Our target was an ETC complex I subunit from Burkholderiales, or possibly one domain of it. The site combined its N-terminal tail and strand with one face of a helix.

The target sequence: MGKYRIAACPRQLPSGQFAAQVSIASGHGSASTDRVMRFHSEFASHDAAARYAVEQGIDWVRASTRPH

The starting antibody Fv: VH: QVQLVQSGAEVKKPGSSVKVSCKSSGGSIARYWVSWVRQAPGQGLDWMGGILPDVDIVAYAQKFQGRVTISADIFSNTAYMELNSLTSEDTAVYFCARDRELNLMGVLDVWGQGTTVTVSS VL: QSALTQPPAVSGTPGQRVTISCSGSDSNIGKNDVNWYQQFPGTAPKLLIYSNNKRPSVVPDRFSGSKSGTSASLAISGLQSEDEAEYYCAALDGSLTAIVFGGGTQLTVL

Backbone model:
Amino acid sequence: MGKYRIAACPRQLPSGQFAAQVSIASGHGSASTDRVMRFHSEFASHDAAARYAVEQGIDWVRASTRPH
Amino acid sequence: QVQLVQSGAEVKKPGSSVKVSCKSSGGSIARYWVSWVRQAPGQGLDWMGGILPDVDIVAYAQKFQGRVTISADIFSNTAYMELNSLTSEDTAVYFCARDRELNLMGVLDVWGQGTTVTVSS
Amino acid sequence: QSALTQPPAVSGTPGQRVTISCSGSDSNIGKNDVNWYQQFPGTAPKLLIYSNNKRPSVVPDRFSGSKSGTSASLAISGLQSEDEAEYYCAALDGSLTAIVFGGGTQLTVL
């Protein structure tokens, strides 16, 4: 059914490093809600920040949807 | 060895919808991205979207957003792609493919045999 | 237009080395690994190269890949008639939420 959409959205800092950030959306159409998760971790490249953020976002969803 | 077997060819009228199935044997799809890729006659590969089944995370290519629904049933080890509002431009072979690595999308390792969808009046 | 640009066709003779180029941008190849797929007529694509230059065990070592900047290259040495196929490069976009393919290159073995 596809309850979640996930996208890395690293934020470039004045230092030239990238702050890890991920967007997680749930719901459909006008009922959609978004959560942006920001991490303290900084990375030298956009790709490194994006991969870290995606892995953290997947872990968060997995923990939030896991049955007992 | 992991194998993906897709549902059979379909002939559809414009305005209708099609749902293609992709059953995995020899390995679970639960923690792997399963992507859908189409190829119109004489054309290249066109990624439509994918799903990470155990957490129900989906991604859609922008050109298909709103027309495509991708889903999975972990218990039957099967992924599905449904495309609505069909036109003749949707005539293509539709492939499913499972990613090589857990959790991460990008490397389409195992491919289904393809499902031909013909849209004609 | 494809986000990744490949020549539409290349050709070679048996035993020769050919290369197929793939040109992208900072937002895809510049950030992310390149994969290559081989497709014979009427069949599904097959993973040929992943992570820029790695081969699945079933793929002969005469296939090799490389990446530099925003471009990638597939090389086929010792060209054989069975290498006649369509070849696609692919990479993730910068948000890691979509796979983009090149337009494909038809290799003809003369």

Every structure and outcome here was computed, and none was checked by experiment. Numbering runs sequentially along each chain. I'll mark antibody residues HC or LC, for heavy or light chain; unmarked residues are the target's.

## Mutant 1

We began with HC aspartate 56 to asparagine, HC asparagine 103 to leucine and LC asparagine 32 to aspartate. Originally, the first hydrogen-bonded to Lys3 and Tyr4, the second to Arg62, and the third grazed Asp47 and Arg51. Under these mutations, predicted affinity moved sharply downward. No reliable pose emerged to explain why, and the starting design remained the incumbent, our best so far.

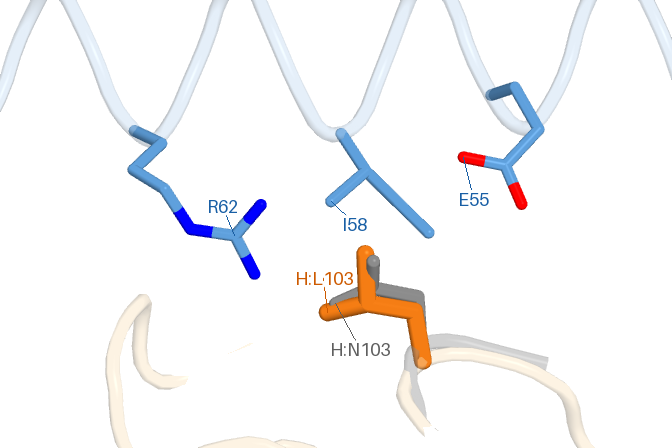
HC asparagine 103 (gray) to leucine (orange), with the target's Glu55, Ile58 and Arg62 in blue. Dashes in these pictures mark polar contacts in a single prediction; a bond that most other predictions lack is treated as absent in the text.

## Mutant 2

HC isoleucine 57 to proline replaced a side chain nestled against Tyr4, Ile6, Ile58 and Val61. It was expected to lower affinity greatly, and left the pose uncertain. Both neighbors made backbone hydrogen bonds to the target, so proline may have distorted that pairing.

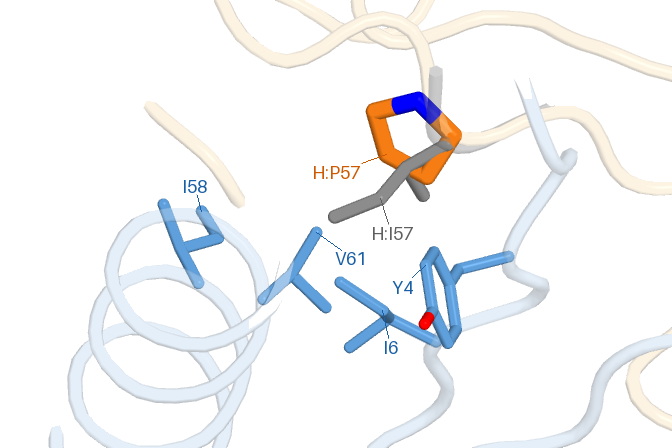
HC isoleucine 57 to proline, with Tyr4, Ile6, Ile58 and Val61.

## Mutant 3

Next came LC leucine 96 to phenylalanine, where leucine rested on Ala50, Arg51 and Val54. The modelled hold tightened, making this the incumbent. The ring kept those contacts and reached Ala8, probably filling more space between helix and strand. Elsewhere, HC Glu101 and LC Asp33 gained salt bridges to Arg51, while HC Ile57 left Val61.

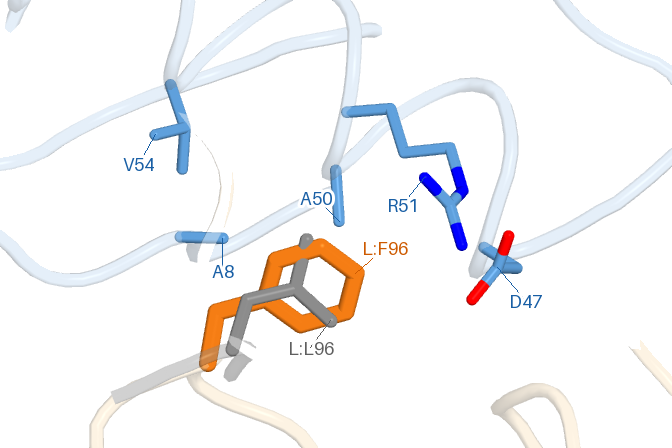
LC leucine 96 to phenylalanine, with Ala8, Ala50, Arg51 and Val54.

## Mutant 4

LC phenylalanine 96 to glutamate changed that ring, and LC threonine 97 to serine changed its neighbor on Ala7. Predicted affinity fell far below the incumbent's. There was no dependable pose, but burying a carboxylate among alanines and valine was plausibly costly.

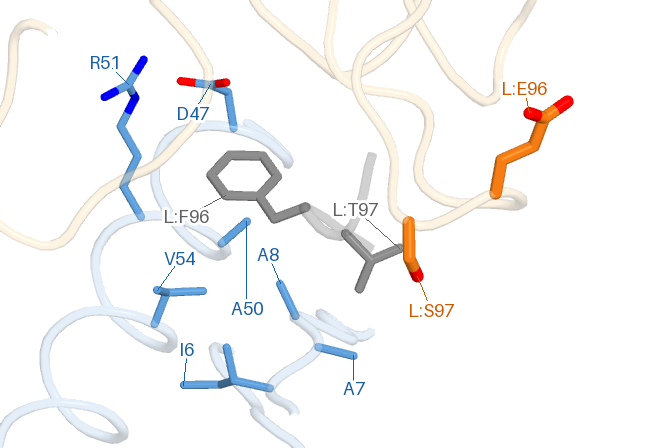
LC phenylalanine 96 to glutamate and threonine 97 to serine, with Ala7, Ala50 and Val54.

## Mutant 5

This mutant combined HC arginine 31 to lysine, HC leucine 104 to serine and LC aspartate 33 to glutamate. The arginine had touched Arg62, the leucine had covered Arg51, Val54 and Glu55, and the aspartate had paired with Arg51. Together they were expected to weaken binding severely. Without a trustworthy pose, lost leucine packing was only a suspect.

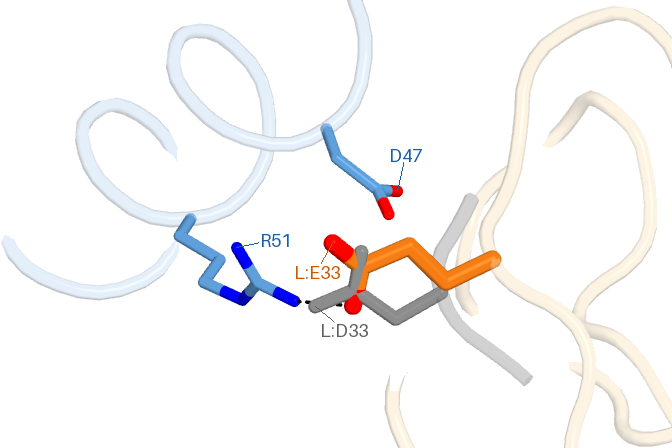
LC aspartate 33 to glutamate, with Asp47 and Arg51.

## Mutant 6

HC leucine 52 to methionine altered a contact with Ile58, and HC isoleucine 57 to glutamine altered contacts with Tyr4 and Ile6. The computed hold loosened drastically, with no clear pose. A polar amide may have suited that hydrophobic patch poorly.

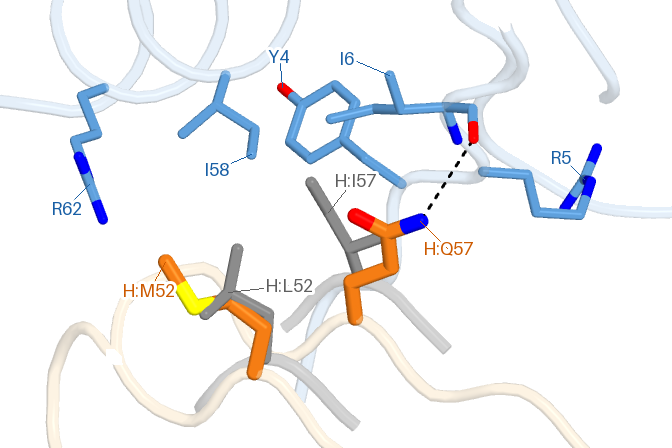
HC leucine 52 to methionine and isoleucine 57 to glutamine, with Tyr4, Ile6 and Ile58.

## Mutant 7

HC valine 58 to threonine came with LC aspartate 33 to alanine. The valine lay against Gly2; the aspartate bridged to Arg51 but sat near Asp47. Predicted affinity moved upward, and both mutations were kept. Threonine added a hydrogen bond to the Gly2 backbone, while alanine gave up both the salt bridge and the like-charge encounter. Either the new bond or relieved repulsion could have helped.

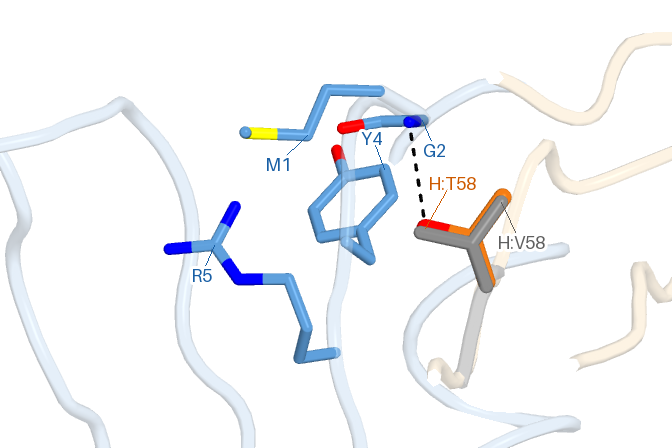
HC valine 58 to threonine, with Gly2 and Tyr4.

## Mutant 8

LC asparagine 32 to leucine and LC glycine 94 to alanine changed two residues that only brushed His46. The pair was expected to raise affinity and became the incumbent. Leucine stayed peripheral, but alanine's backbone hydrogen-bonded to His46, perhaps because replacing glycine steadied the loop.

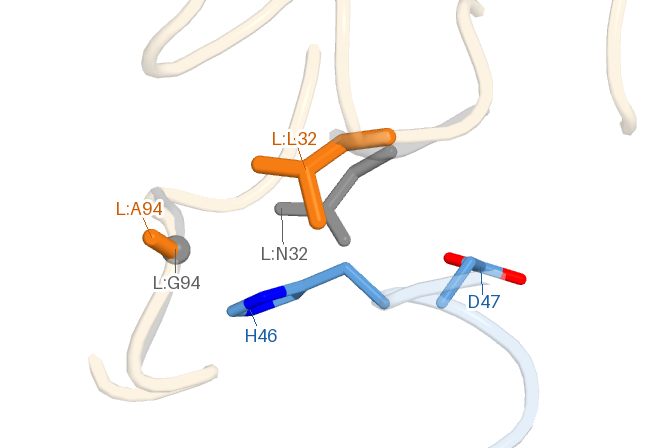
LC asparagine 32 to leucine and glycine 94 to alanine, with His46 and Asp47.

## Mutant 9

Here we had HC tryptophan 33 to tyrosine, HC valine 55 to isoleucine and HC glutamate 101 to glutamine. Tryptophan skimmed Ile6, valine met Val61 and Arg62, and glutamate by now lacked a steady partner. The modelled hold tightened, and all three carried forward. Tyrosine still skimmed Ile6, isoleucine additionally reached Ile58, and glutamine hydrogen-bonded to Arg51. Their contributions could not be separated.

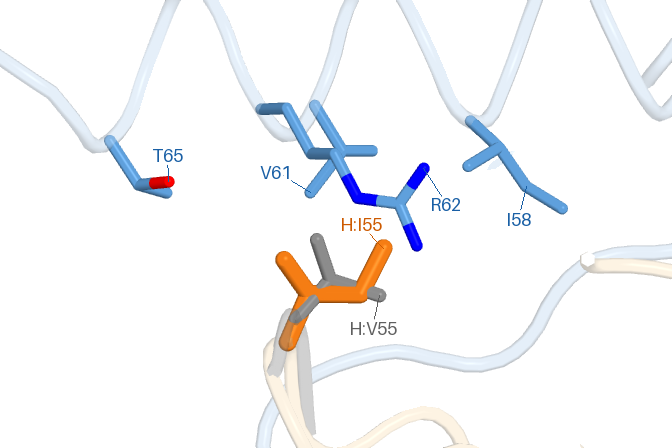
HC valine 55 to isoleucine, with Ile58, Val61 and Arg62.

## Mutant 10

HC tyrosine 33 to arginine, beside Ile6, accompanied LC phenylalanine 96 to isoleucine, between Ala8 and the helix. Predicted affinity dropped steeply, and the pose was unresolved. Branched isoleucine may have fitted the ring's space badly, or the added charge may have interfered.

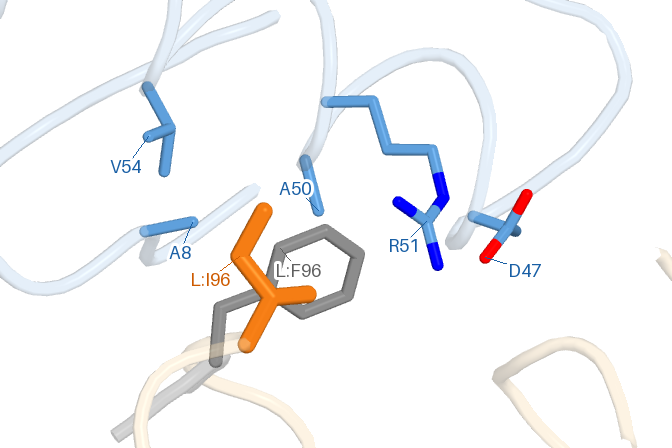
LC phenylalanine 96 to isoleucine, with Ala8, Ala50 and Val54.

## Mutant 11

The mutations were HC isoleucine 55 to aspartate, HC aspartate 56 to glutamate and HC leucine 104 to glutamine. Both hydrophobic residues had leaned on the helix, and the aspartate on Gly2 and Lys3. This set was expected to cut affinity heavily. The pose shifted: HC Asp55 scarcely met the helix, HC Glu56 kept only its backbone bond to Tyr4, and HC Gln104 hydrogen-bonded to Arg51. That bond apparently could not repay the lost packing.

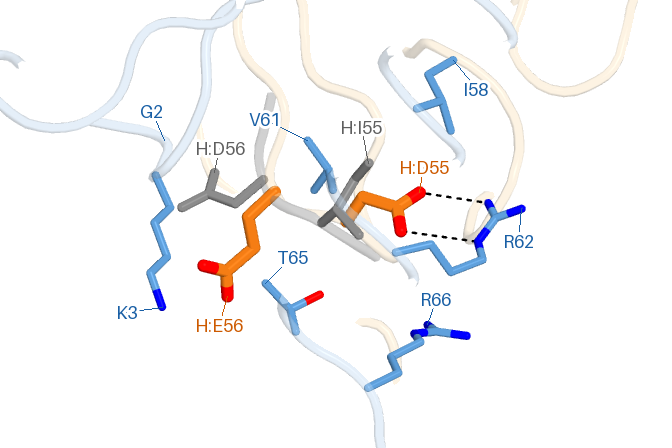
HC isoleucine 55 to aspartate and aspartate 56 to glutamate, with Lys3, Val61 and Arg62.

## Mutant 12

HC leucine 52 to aspartate and HC leucine 104 to glutamate replaced contacts with Ile58 and with Arg51, Val54 and Glu55. The predicted hold loosened greatly, leaving no credible pose. Charges against hydrophobic helix residues, one also near Glu55, were a likely cause.

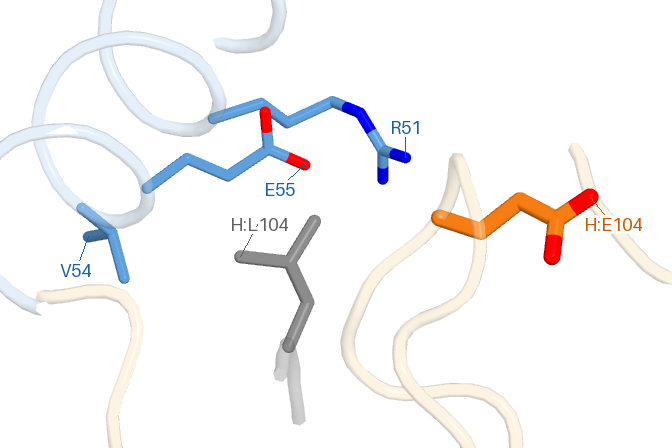
HC leucine 104 to glutamate, with Arg51, Val54 and Glu55.

## Mutant 13

LC phenylalanine 96 to isoleucine returned, now with HC arginine 31 to threonine, which removed a positive charge lying against Arg62. Computed affinity moved far downward, without a settled pose. Suspicion of the isoleucine grew, although it was never tested alone.

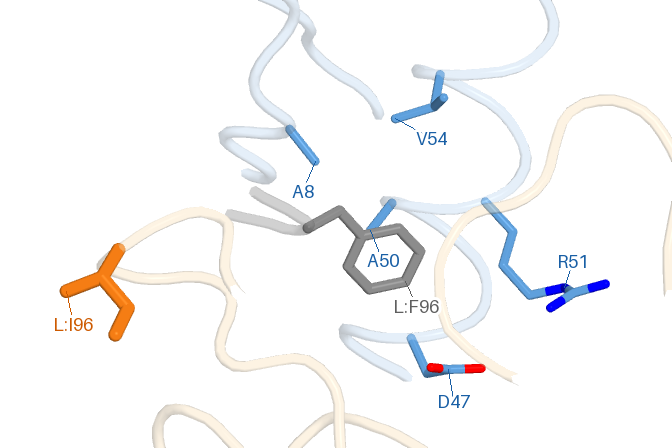
LC phenylalanine 96 to isoleucine, with Ala8, Arg51 and Val54.

## Mutant 14

HC aspartate 54 to glycine removed the salt-bridge partner of Arg62. This single mutation was expected to lower affinity sharply. Glycine made no lasting contact, and neighboring packing rearranged, with HC Arg31 leaving Arg62. The bridge had probably helped position the loop.

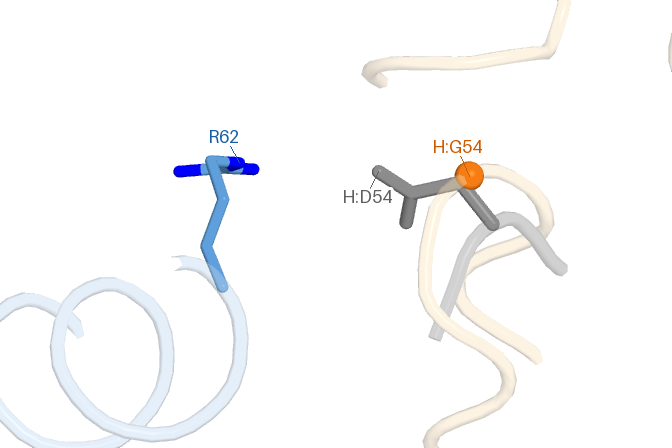
HC aspartate 54 to glycine, with Arg62.

## Mutant 15

HC tyrosine 33 to phenylalanine and LC leucine 32 to lysine altered glancing contacts, the first with Ile6 and the second with His46 and Asp47. The modelled hold became much looser. Phenylalanine found no steady partner and lysine stayed marginal, which explained little. The effect may have been indirect, since LC Ala94 lost His46, LC Phe96 lost Arg51 and HC Leu104 lost Glu55.

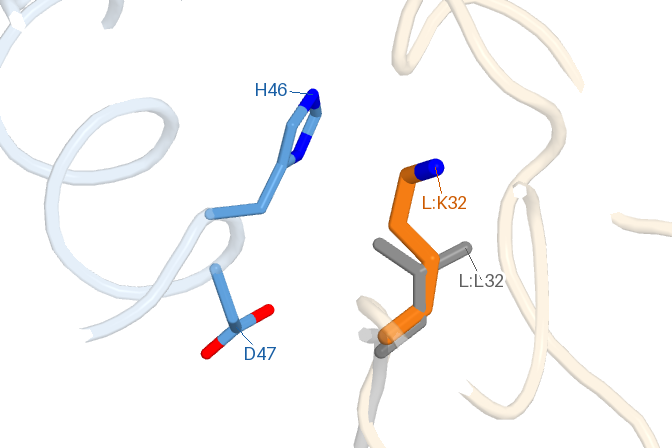
LC leucine 32 to lysine, with His46 and Asp47.

## Mutant 16

HC isoleucine 55 to proline changed a residue on Ile58, Val61 and Arg62, and LC serine 95 to threonine changed one bonded to Ala8. Predicted affinity hardly moved, so the incumbent stayed. Proline retained Val61 and Arg62, suggesting that reaching Ile58 was dispensable here. Threonine preserved the Ala8 bond, which ran between backbones.

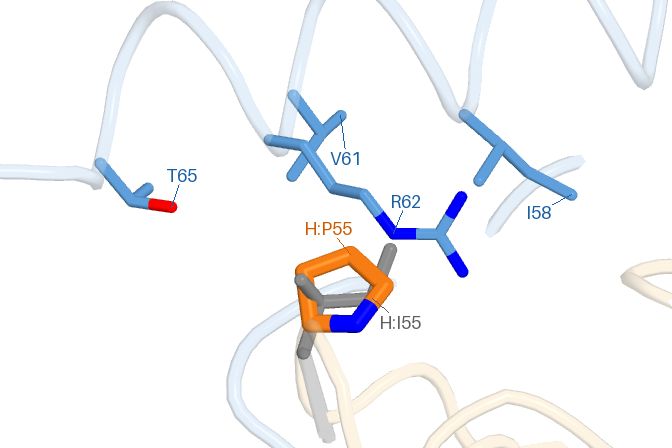
HC isoleucine 55 to proline, with Ile58, Val61 and Arg62.

## Mutant 17

HC leucine 52 to isoleucine and HC isoleucine 55 to valine, both on Ile58, joined HC aspartate 56 to glutamate, on Gly2 and Lys3. They were expected to lower affinity and were not kept. HC Ile52 still met Ile58, but HC Val55 did not. Glutamate kept the backbone pairing yet lost the side-chain bond to Lys3, perhaps through its extra length. HC Thr58 and HC Gln101 also lost hydrogen bonds.

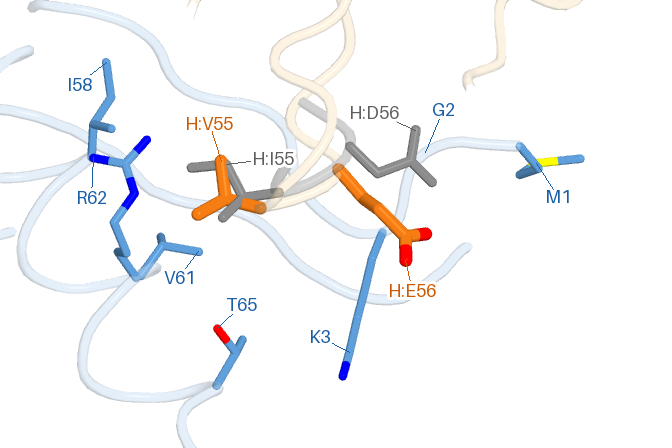
HC isoleucine 55 to valine and aspartate 56 to glutamate, with Gly2, Lys3 and Val61.

## The design and its lessons

The best design was mutant 9, predicted to bind far better than the start. It carried HC Tyr33, Ile55, Thr58 and Gln101, with LC Leu32, Ala33, Ala94 and Phe96.

Its sequence: VH: QVQLVQSGAEVKKPGSSVKVSCKSSGGSIARYYVSWVRQAPGQGLDWMGGILPDIDITAYAQKFQGRVTISADIFSNTAYMELNSLTSEDTAVYFCARDRQLNLMGVLDVWGQGTTVTVSS VL: QSALTQPPAVSGTPGQRVTISCSGSDSNIGKLAVNWYQQFPGTAPKLLIYSNNKRPSVVPDRFSGSKSGTSASLAISGLQSEDEAEYYCAALDASFTAIVFGGGTQLTVL

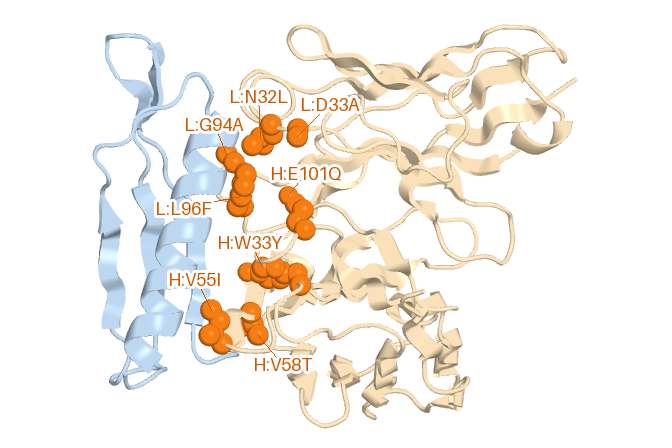
The final complex, with the target pale blue, the binder pale orange and changed side chains as orange spheres.

So what did this target want? Along its tail and strand, the predictions favored backbone pairing from HC Asp56, HC Thr58 and LC Ser95, with hydrophobic HC Ile57 over Tyr4 and Ile6. Along its helix, they favored nonpolar side chains at HC 52, 55 and 104, flanked by hydrogen-bonding amides at HC 101 and 103.

Single mutations gave the clearest preferences: phenylalanine at LC 96, aspartate at HC 54 facing Arg62, and no proline at HC 57. More tentatively, the combined mutants favored a small neutral residue at LC 33, near Asp47, and argued against charge at LC 32, lengthening HC Asp56, or putting polar groups where the binder covered the target's hydrophobic surface.